# Editing a minibinder against a bacterial UBP-type domain

The binder covered a mixed surface on a bacterial UBP-type domain-containing protein: an aromatic patch of tryptophans and tyrosine, an exposed valine, and loops offering hydrogen bonds and charged side chains. Every structure and binding outcome here came from computation, not measurement.

Target sequence: MTTWVPRTDGGRPEGRYCAHGEQPDPPPATAGGCRECAAAGKRWVRLLLCLTCGHLGCCDSSPGAHATAHYEKTGHPVARSAEPGEDWAWCYADEVYLRQR

Starting binder: QINRDAFDLSEAEFRRLERVIRRHFGDLPYDARLRPDAPPKARRFHRRFKEIVDHAEAGDRAGARRAFERLVREFERQ

Predicted complex (target, then binder):
Amino acid sequence: MTTWVPRTDGGRPEGRYCAHGEQPDPPPATAGGCRECAAAGKRWVRLLLCLTCGHLGCCDSSPGAHATAHYEKTGHPVARSAEPGEDWAWCYADEVYLRQR
Amino acid sequence: QINRDAFDLSEAEFRRLERVIRRHFGDLPYDARLRPDAPPKARRFHRRFKEIVDHAEAGDRAGARRAFERLVREFERQ
């Protein structure tokens, strides 16, 4: 279990709330990249890891936006950056950036 | 770390892009995700950034380069 808390950076004032901050430790990534991008012949900008099931999907600035599509299909609320040295996450349900506590 | 392959930029251009991101936003993921209430500067950056990616995905190298030049013109000197 990892506790994630709202970040105040990115212009959002303190006091943001997230109901999904208690997350399991993520399972191993299910692939070495975004499988949806590979199947579609698309490239990605950054990858996100779903903390519920280990889906590895491309970010919204990527042509495929597959991490958002995964949220829309599954309802899994939180994905973290899968990029080395990045410790932020996004909660789709509460629309807030998170950091590890 | 953003994936250079998504941009069709030279290594030098890509390193300039990375420096612009780091100078203005640090580790904030405005290039990856723009929350609905993001400030105007972050929205302008995200738009310029996405233009590079979209032109590159369409195979429009000249368009991607022009979009990159617009982004650096707006953000590099601040």

Each mutant was made from the best design so far, initially the starting binder, and compared with it. All edited residues belong to the binder.

## Pro29Trp, Asp31Asn, Pro39Leu

In the binder's central loop, Pro29 lay against target Trp88 and Tyr97, Asp31 formed a salt bridge with target Arg46, and Pro39 had no steady partner. Once these edits were made, the predicted interaction was undermined. Asn31 moved onto the aromatic pair, Trp29 only grazed Arg46, and Leu39 met target Gly11. Losing the salt bridge may have contributed.

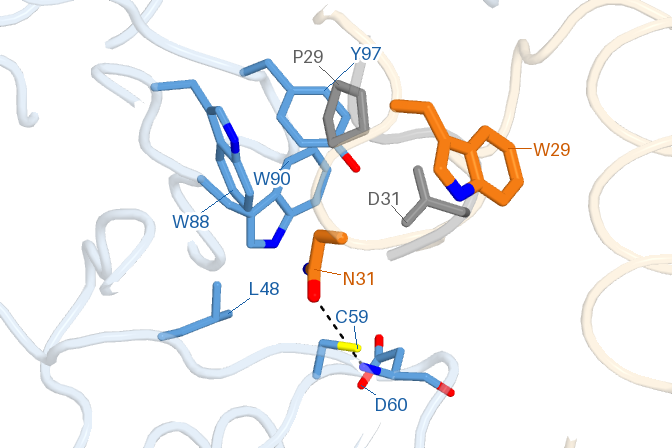
Asp31Asn and Pro29Trp, with the old binder overlaid on the new pose, old side chains gray, new ones orange, and target residues including Trp88 and Tyr97 blue. Only one of the repeated predictions is pictured each time, with dashes for its possible hydrogen bonds; only those that persist from model to model count as bonds in the text.

## Phe7His, Leu28Ala, Lys50Glu

Loop residues Phe7 and Leu28 touched target Val45 and Asp9, respectively, while Lys50 in helix 2 touched target Ser61. With these edits engineered in, the target was predicted to find the binder a far looser partner. No reliable pose emerged. Weaker hydrophobic cover for Val45 was one possible cause.

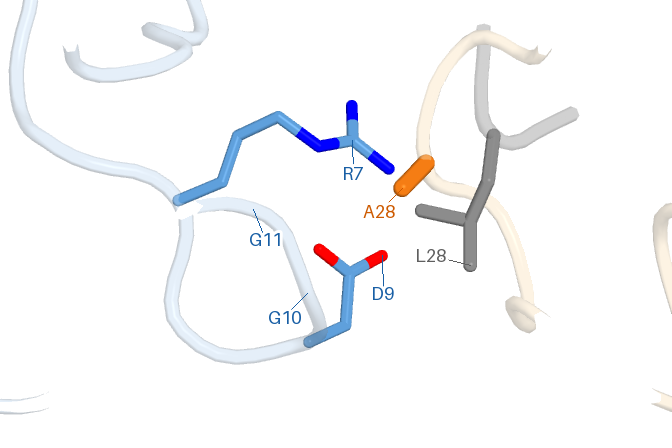
Leu28Ala with target Arg7, Asp9, Gly10 and Gly11.

## Leu28Asn

Leu28, in the central loop, rested against target Asp9. The predicted change in binding was essentially none, and the edit was not kept. Asn28 hydrogen-bonded to the Asp9 backbone, suggesting that a polar contact could stand in for leucine's packing.

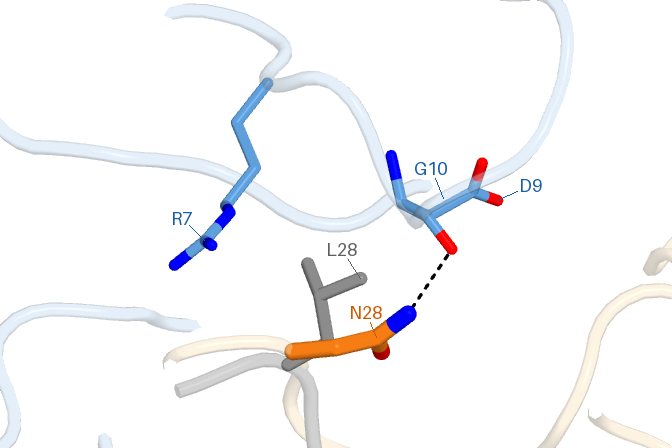
Leu28Asn with target Arg7, Asp9 and Gly10.

## Leu28Ile, Arg35Glu, Glu57Ile

Leu28 touched target Asp9, loop residue Arg35 lay on target Trp90 and Tyr97, and Glu57 in helix 2 met target Lys42 and Pro63. Once these edits were made, the modelled interaction weakened. Glu35 gained a salt bridge with target Arg12, but helix 2 gave up contacts with target Lys42, Val45, Ser61 and Pro63. Those losses may have outweighed the new charge pair.

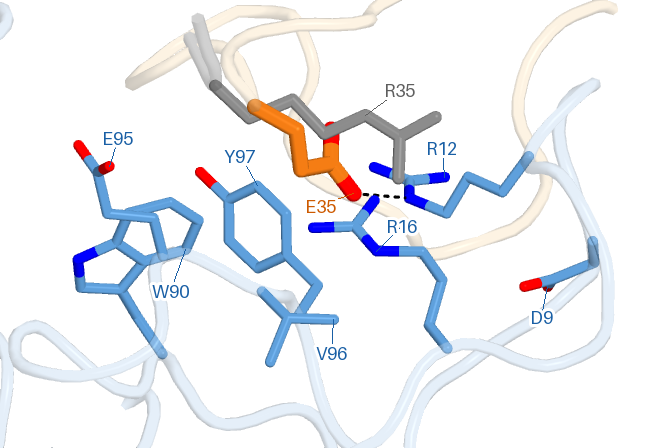
Arg35Glu with target Arg12, Trp90 and Tyr97.

## Asp5Trp, Pro29Trp, Arg33Tyr

In the N-terminal loop, Asp5's backbone hydrogen-bonded to target Arg43. Pro29 and Arg33 lay on the aromatic patch, with Arg33 also salt-bridging target Asp60. These edits gave the target a much looser predicted partner, with no dependable pose. Three added aromatic side chains might have crowded the loops.

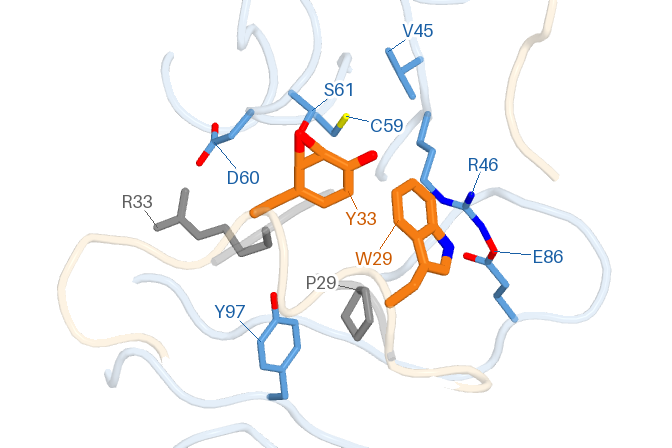
Arg33Tyr and Pro29Trp with target Arg46, Asp60 and Tyr97.

## Phe7Tyr, Leu28Tyr, Leu34Lys

Among these loop residues, Phe7 covered target Val45, Leu28 met target Asp9, and Leu34 only brushed target Tyr97. The computed change in binding was a large decrease. The binder could not be placed with confidence, so contacts offered no explanation.

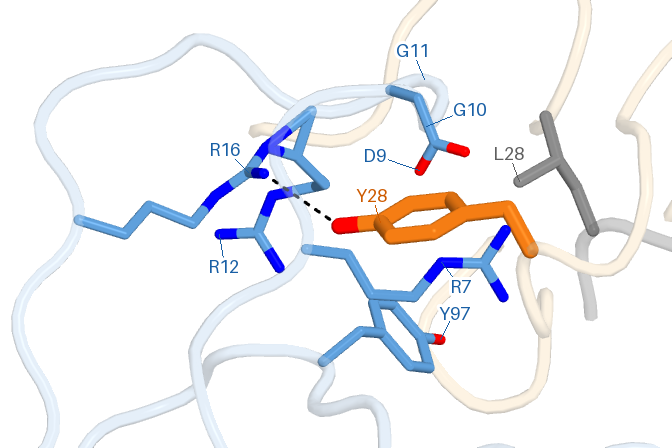
Leu28Tyr with target Arg7, Asp9 and Arg12.

## Ile2Thr, Leu28Phe, Lys50Pro

Ile2, in the N-terminal loop, touched target Val45 and Arg46, while Leu28 met target Asp9 and Lys50 met target Ser61. Once the edits were made, the predicted interaction was severely undermined and the pose became uncertain. Proline lacks a backbone hydrogen-bond donor and may have distorted helix 2, though its effect was not isolated.

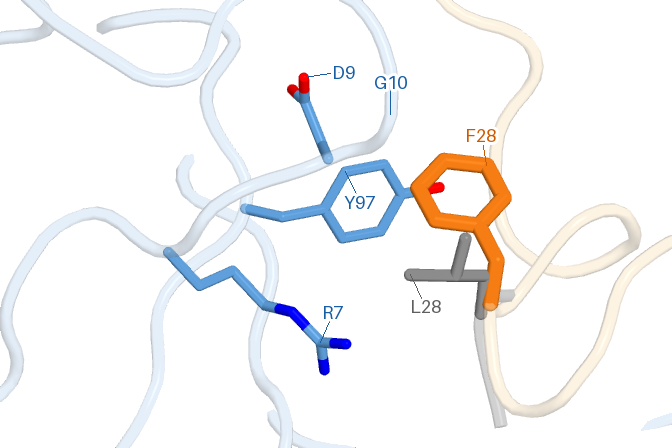
Leu28Phe with target Arg7, Asp9 and Tyr97.

## Asn3Tyr, Asp5Glu, Asp8Glu

Asn3 hydrogen-bonded to the backbones of target Trp44 and Val45, while Asp5 and Asp8 engaged target Arg43. With this N-terminal loop rewritten, the target was expected to find the binder a far looser partner. No trustworthy pose was found. Both acidic edits preserved charge, making the loss of asparagine's compact amide a plausible but unproven cause.

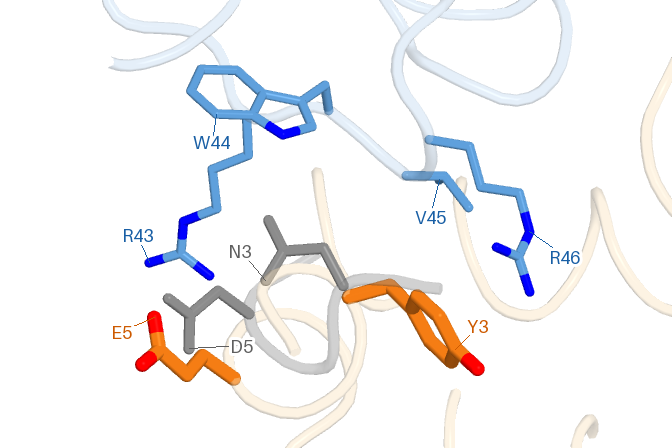
Asn3Tyr and Asp5Glu with target Arg43, Trp44, Val45 and Arg46.

## Pro36Ala

Pro36, in the central loop, sat against target Glu95. The predicted change in binding was negligible, and the starting binder remained the best design so far. Ala36 made no steady contact, while binder Tyr30 gained a hydrogen bond to the target Asp9 backbone. The proline contact seemed dispensable or readily offset.

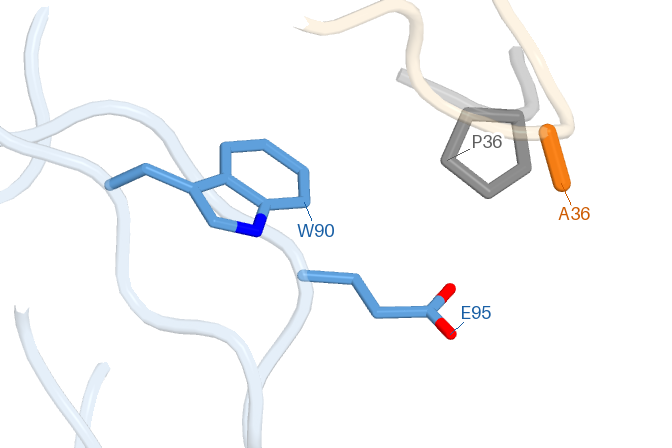
Pro36Ala with target Trp90 and Glu95.

## Gln1Asn, Pro29Trp, Arg35Pro

Gln1's backbone hydrogen-bonded to target Glu86, while Pro29 and Arg35 lay on the aromatic patch. Once these edits were made, the predicted interaction was strengthened, and all three were carried forward.

Asn1 added contact with target Glu83, Trp29 made only glancing contacts, and Pro35 settled against target Arg12 and Trp90. Binder Ala32 also reached target Leu48 and Trp90. Proline may have stiffened the loop while removing positive charge near Arg12, but no edit was tested alone.

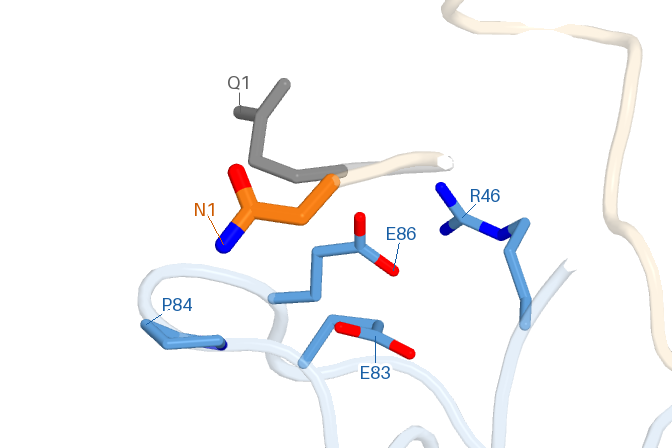
Gln1Asn with target Arg46, Glu83, Pro84 and Glu86.

## Tyr30Lys, Asp37Val, Phe49Val

In the central loop, Tyr30 contacted target Asp9 and Tyr97, and Asp37 salt-bridged target Arg12 and Arg16. Phe49 in helix 2 covered target Val45 and Ser61. With these edits, the target faced a much looser predicted partner whose placement was unresolved. Removing charge pairs and aromatic packing together was probably costly.

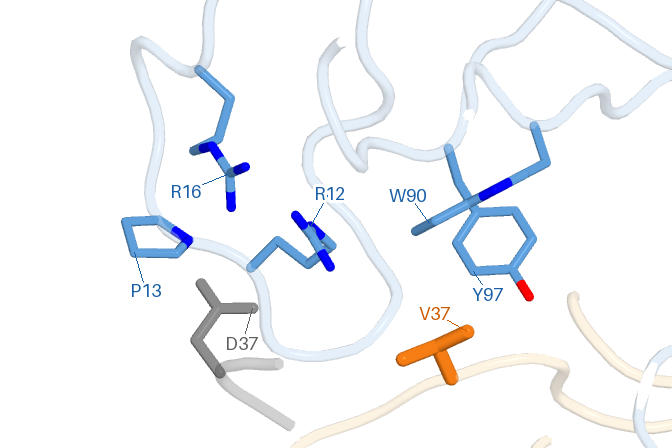
Asp37Val, overlaid on the earlier design's pose, with target Arg12 and Arg16.

## Ala6Ile, Ala32Val, Glu57Gln

Loop residue Ala6 touched target Val45, and Glu57 met target Lys42 and Pro63. Ala32 nestled against the aromatic patch, its backbone hydrogen-bonded to that of target Asp60. The modelled change in binding was a decrease. Ile6 additionally reached target Arg43 and Pro63, and Val32 kept the backbone bond, but Val32 lost target Trp90 and Tyr97, and Gln57 lost Lys42. Branched side chains may have shifted the loops' seating.

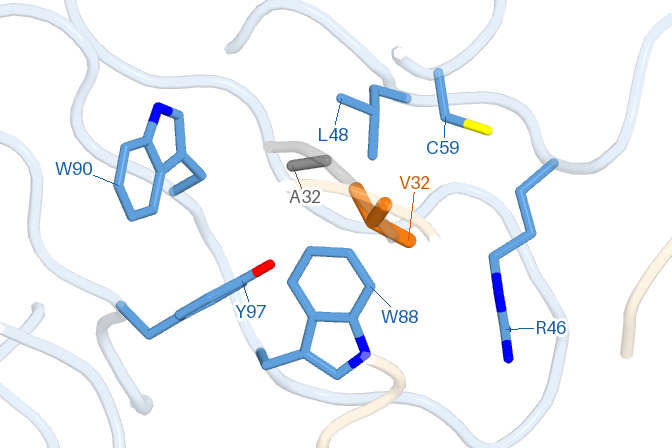
Ala32Val with target Arg46, Leu48, Cys59 and Trp88.

## Arg33Gln

Arg33, in the central loop, salt-bridged target Asp60, touched target Trp90 and hydrogen-bonded through its backbone to target Tyr97. Once Arg33Gln was made, the predicted interaction strengthened, giving a new best design so far.

Gln33 hydrogen-bonded to both the side chain and backbone of Asp60 while retaining Trp90 and Tyr97. The shorter, neutral amide apparently fitted this site better than a charged arginine. Because the edit came alone, the gain could be assigned to it.

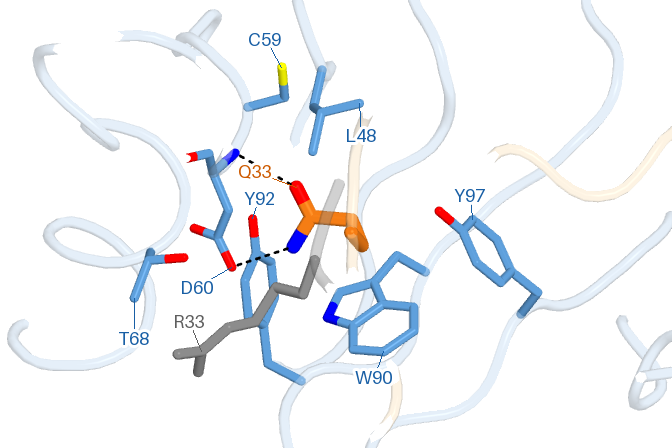
Arg33Gln with target Asp60, Trp90 and Tyr97.

## Trp29Pro, Tyr30Asp, Leu34Pro

In the central loop, Trp29 now touched target Arg46, Trp88 and Tyr97, Tyr30 contacted target Asp9 and Tyr97, and Leu34 grazed target Trp90. With these edits engineered in, the target was predicted to find the binder far looser.

Pro29 stayed on the aromatic patch and Asp30 paired with Arg46, but binder Asp31 and Ala32 lost backbone hydrogen bonds to target Ser61 and Asp60. The loop had probably slipped out of alignment.

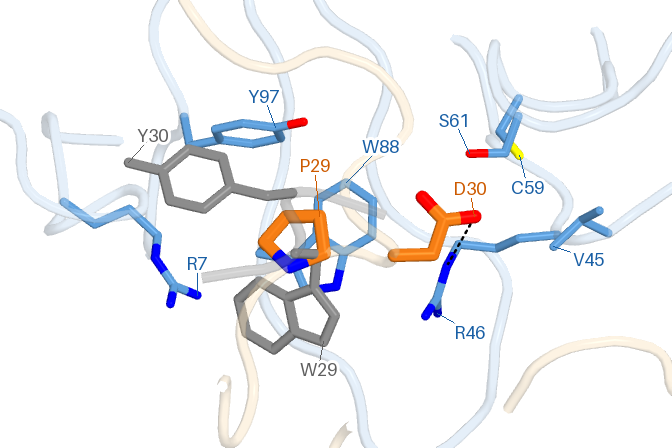
Trp29Pro and Tyr30Asp with target Arg46, Trp88 and Tyr97.

## Asn1Gln, Trp29Pro, Glu57Ala

Asn1 contacted target Glu83, Pro84 and Glu86, and Trp29 lay against target Arg46, Trp88 and Tyr97. Glu57 touched target Lys42 and Pro63 and salt-bridged target Arg43. The predicted change in binding was an increase, and all three edits were kept.

Gln1 met Pro84 and Glu86, Pro29 lay on Trp88 and Tyr97, and Ala57 retained Pro63. Binder Leu28 and Tyr30 gained interactions with Tyr97, so better loop seating may have outweighed the lost salt bridges to Arg43. Trp29Pro alone was therefore unlikely to explain the preceding mutant's decline.

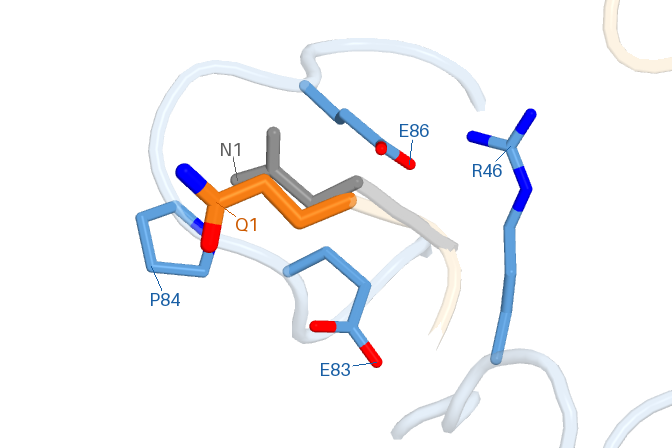
Asn1Gln with target Glu83, Pro84 and Glu86.

## Asp27Glu, Ala32Trp, Lys50Arg

Loop residue Asp27 salt-bridged target Arg7, Ala32 formed backbone hydrogen bonds with target Asp60 and Ser61, and Lys50 touched Ser61. Once the edits were made, the computed interaction was greatly undermined. Glu27 lost steady contact, although Arg50 gained a bond to the Asp60 backbone. Trp32 spread over the aromatic patch but lost its backbone bonds, perhaps because its bulk held the loop away.

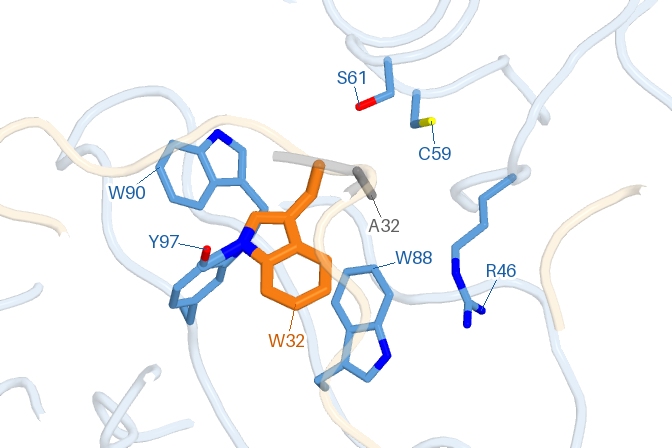
Ala32Trp with target Ser61, Trp88, Trp90 and Tyr97.

## Phe49Met

Phe49, in helix 2, covered target Val45 and Ser61. With methionine engineered in, the target was expected to find the binder a looser partner. Met49 had no steady contact, and the central loop lost hydrogen bonds to target Ser61 and Tyr97. A flexible chain apparently could not replace the broad, rigid ring.

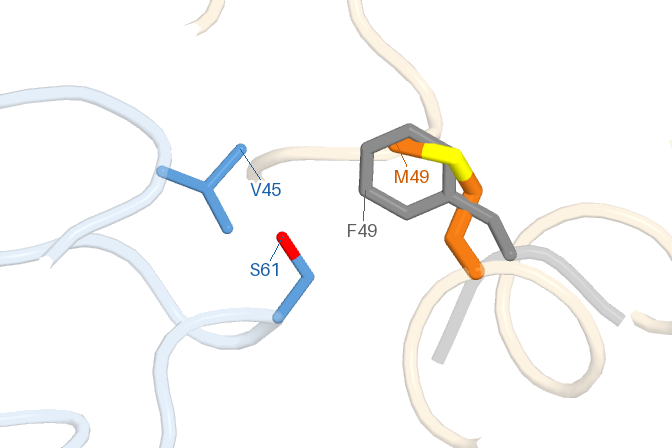
Phe49Met with target Val45 and Ser61.

## The final design

The best design overall came from the Asn1Gln, Trp29Pro, Glu57Ala mutant and was predicted to bind far better than the start. Positions 1 and 29 had reverted, leaving Arg33Gln, Arg35Pro and Glu57Ala as the net edits.

Final binder: QINRDAFDLSEAEFRRLERVIRRHFGDLPYDAQLPPDAPPKARRFHRRFKEIVDHAAAGDRAGARRAFERLVREFERQ

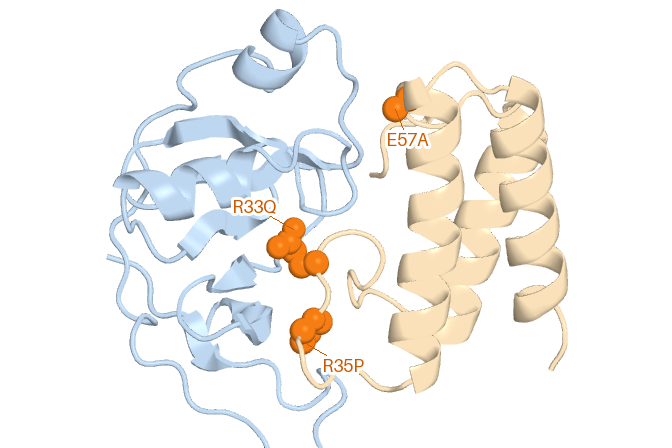
The final complex, with the target pale blue, the binder pale orange, and side chains differing from the start as orange spheres.

## What this target wants from a binder

The predictions favored a central loop seated closely on target Trp88, Trp90 and Tyr97, with backbone hydrogen bonds to target Asp60 and Ser61. On the binder, that meant a small Ala32, a hydrogen-bonding amide at Gln33, compact prolines at 29 and 35, and an aromatic Tyr30. Acidic binder residues 27, 31 and 37 complemented the target's arginines.

Around target Val45, the favored binder used Asn3 for hydrogen bonds and Phe7 and Phe49 for hydrophobic cover, while a small Ala57 sufficed against target Pro63. Single edits directly supported Gln33 and Phe49 and showed some tolerance at binder positions 28 and 36. The other preferences rested on combined edits.

The predictions argued against bulk at binder position 32, proline within helix 2, and new contacts bought at the cost of backbone hydrogen bonds.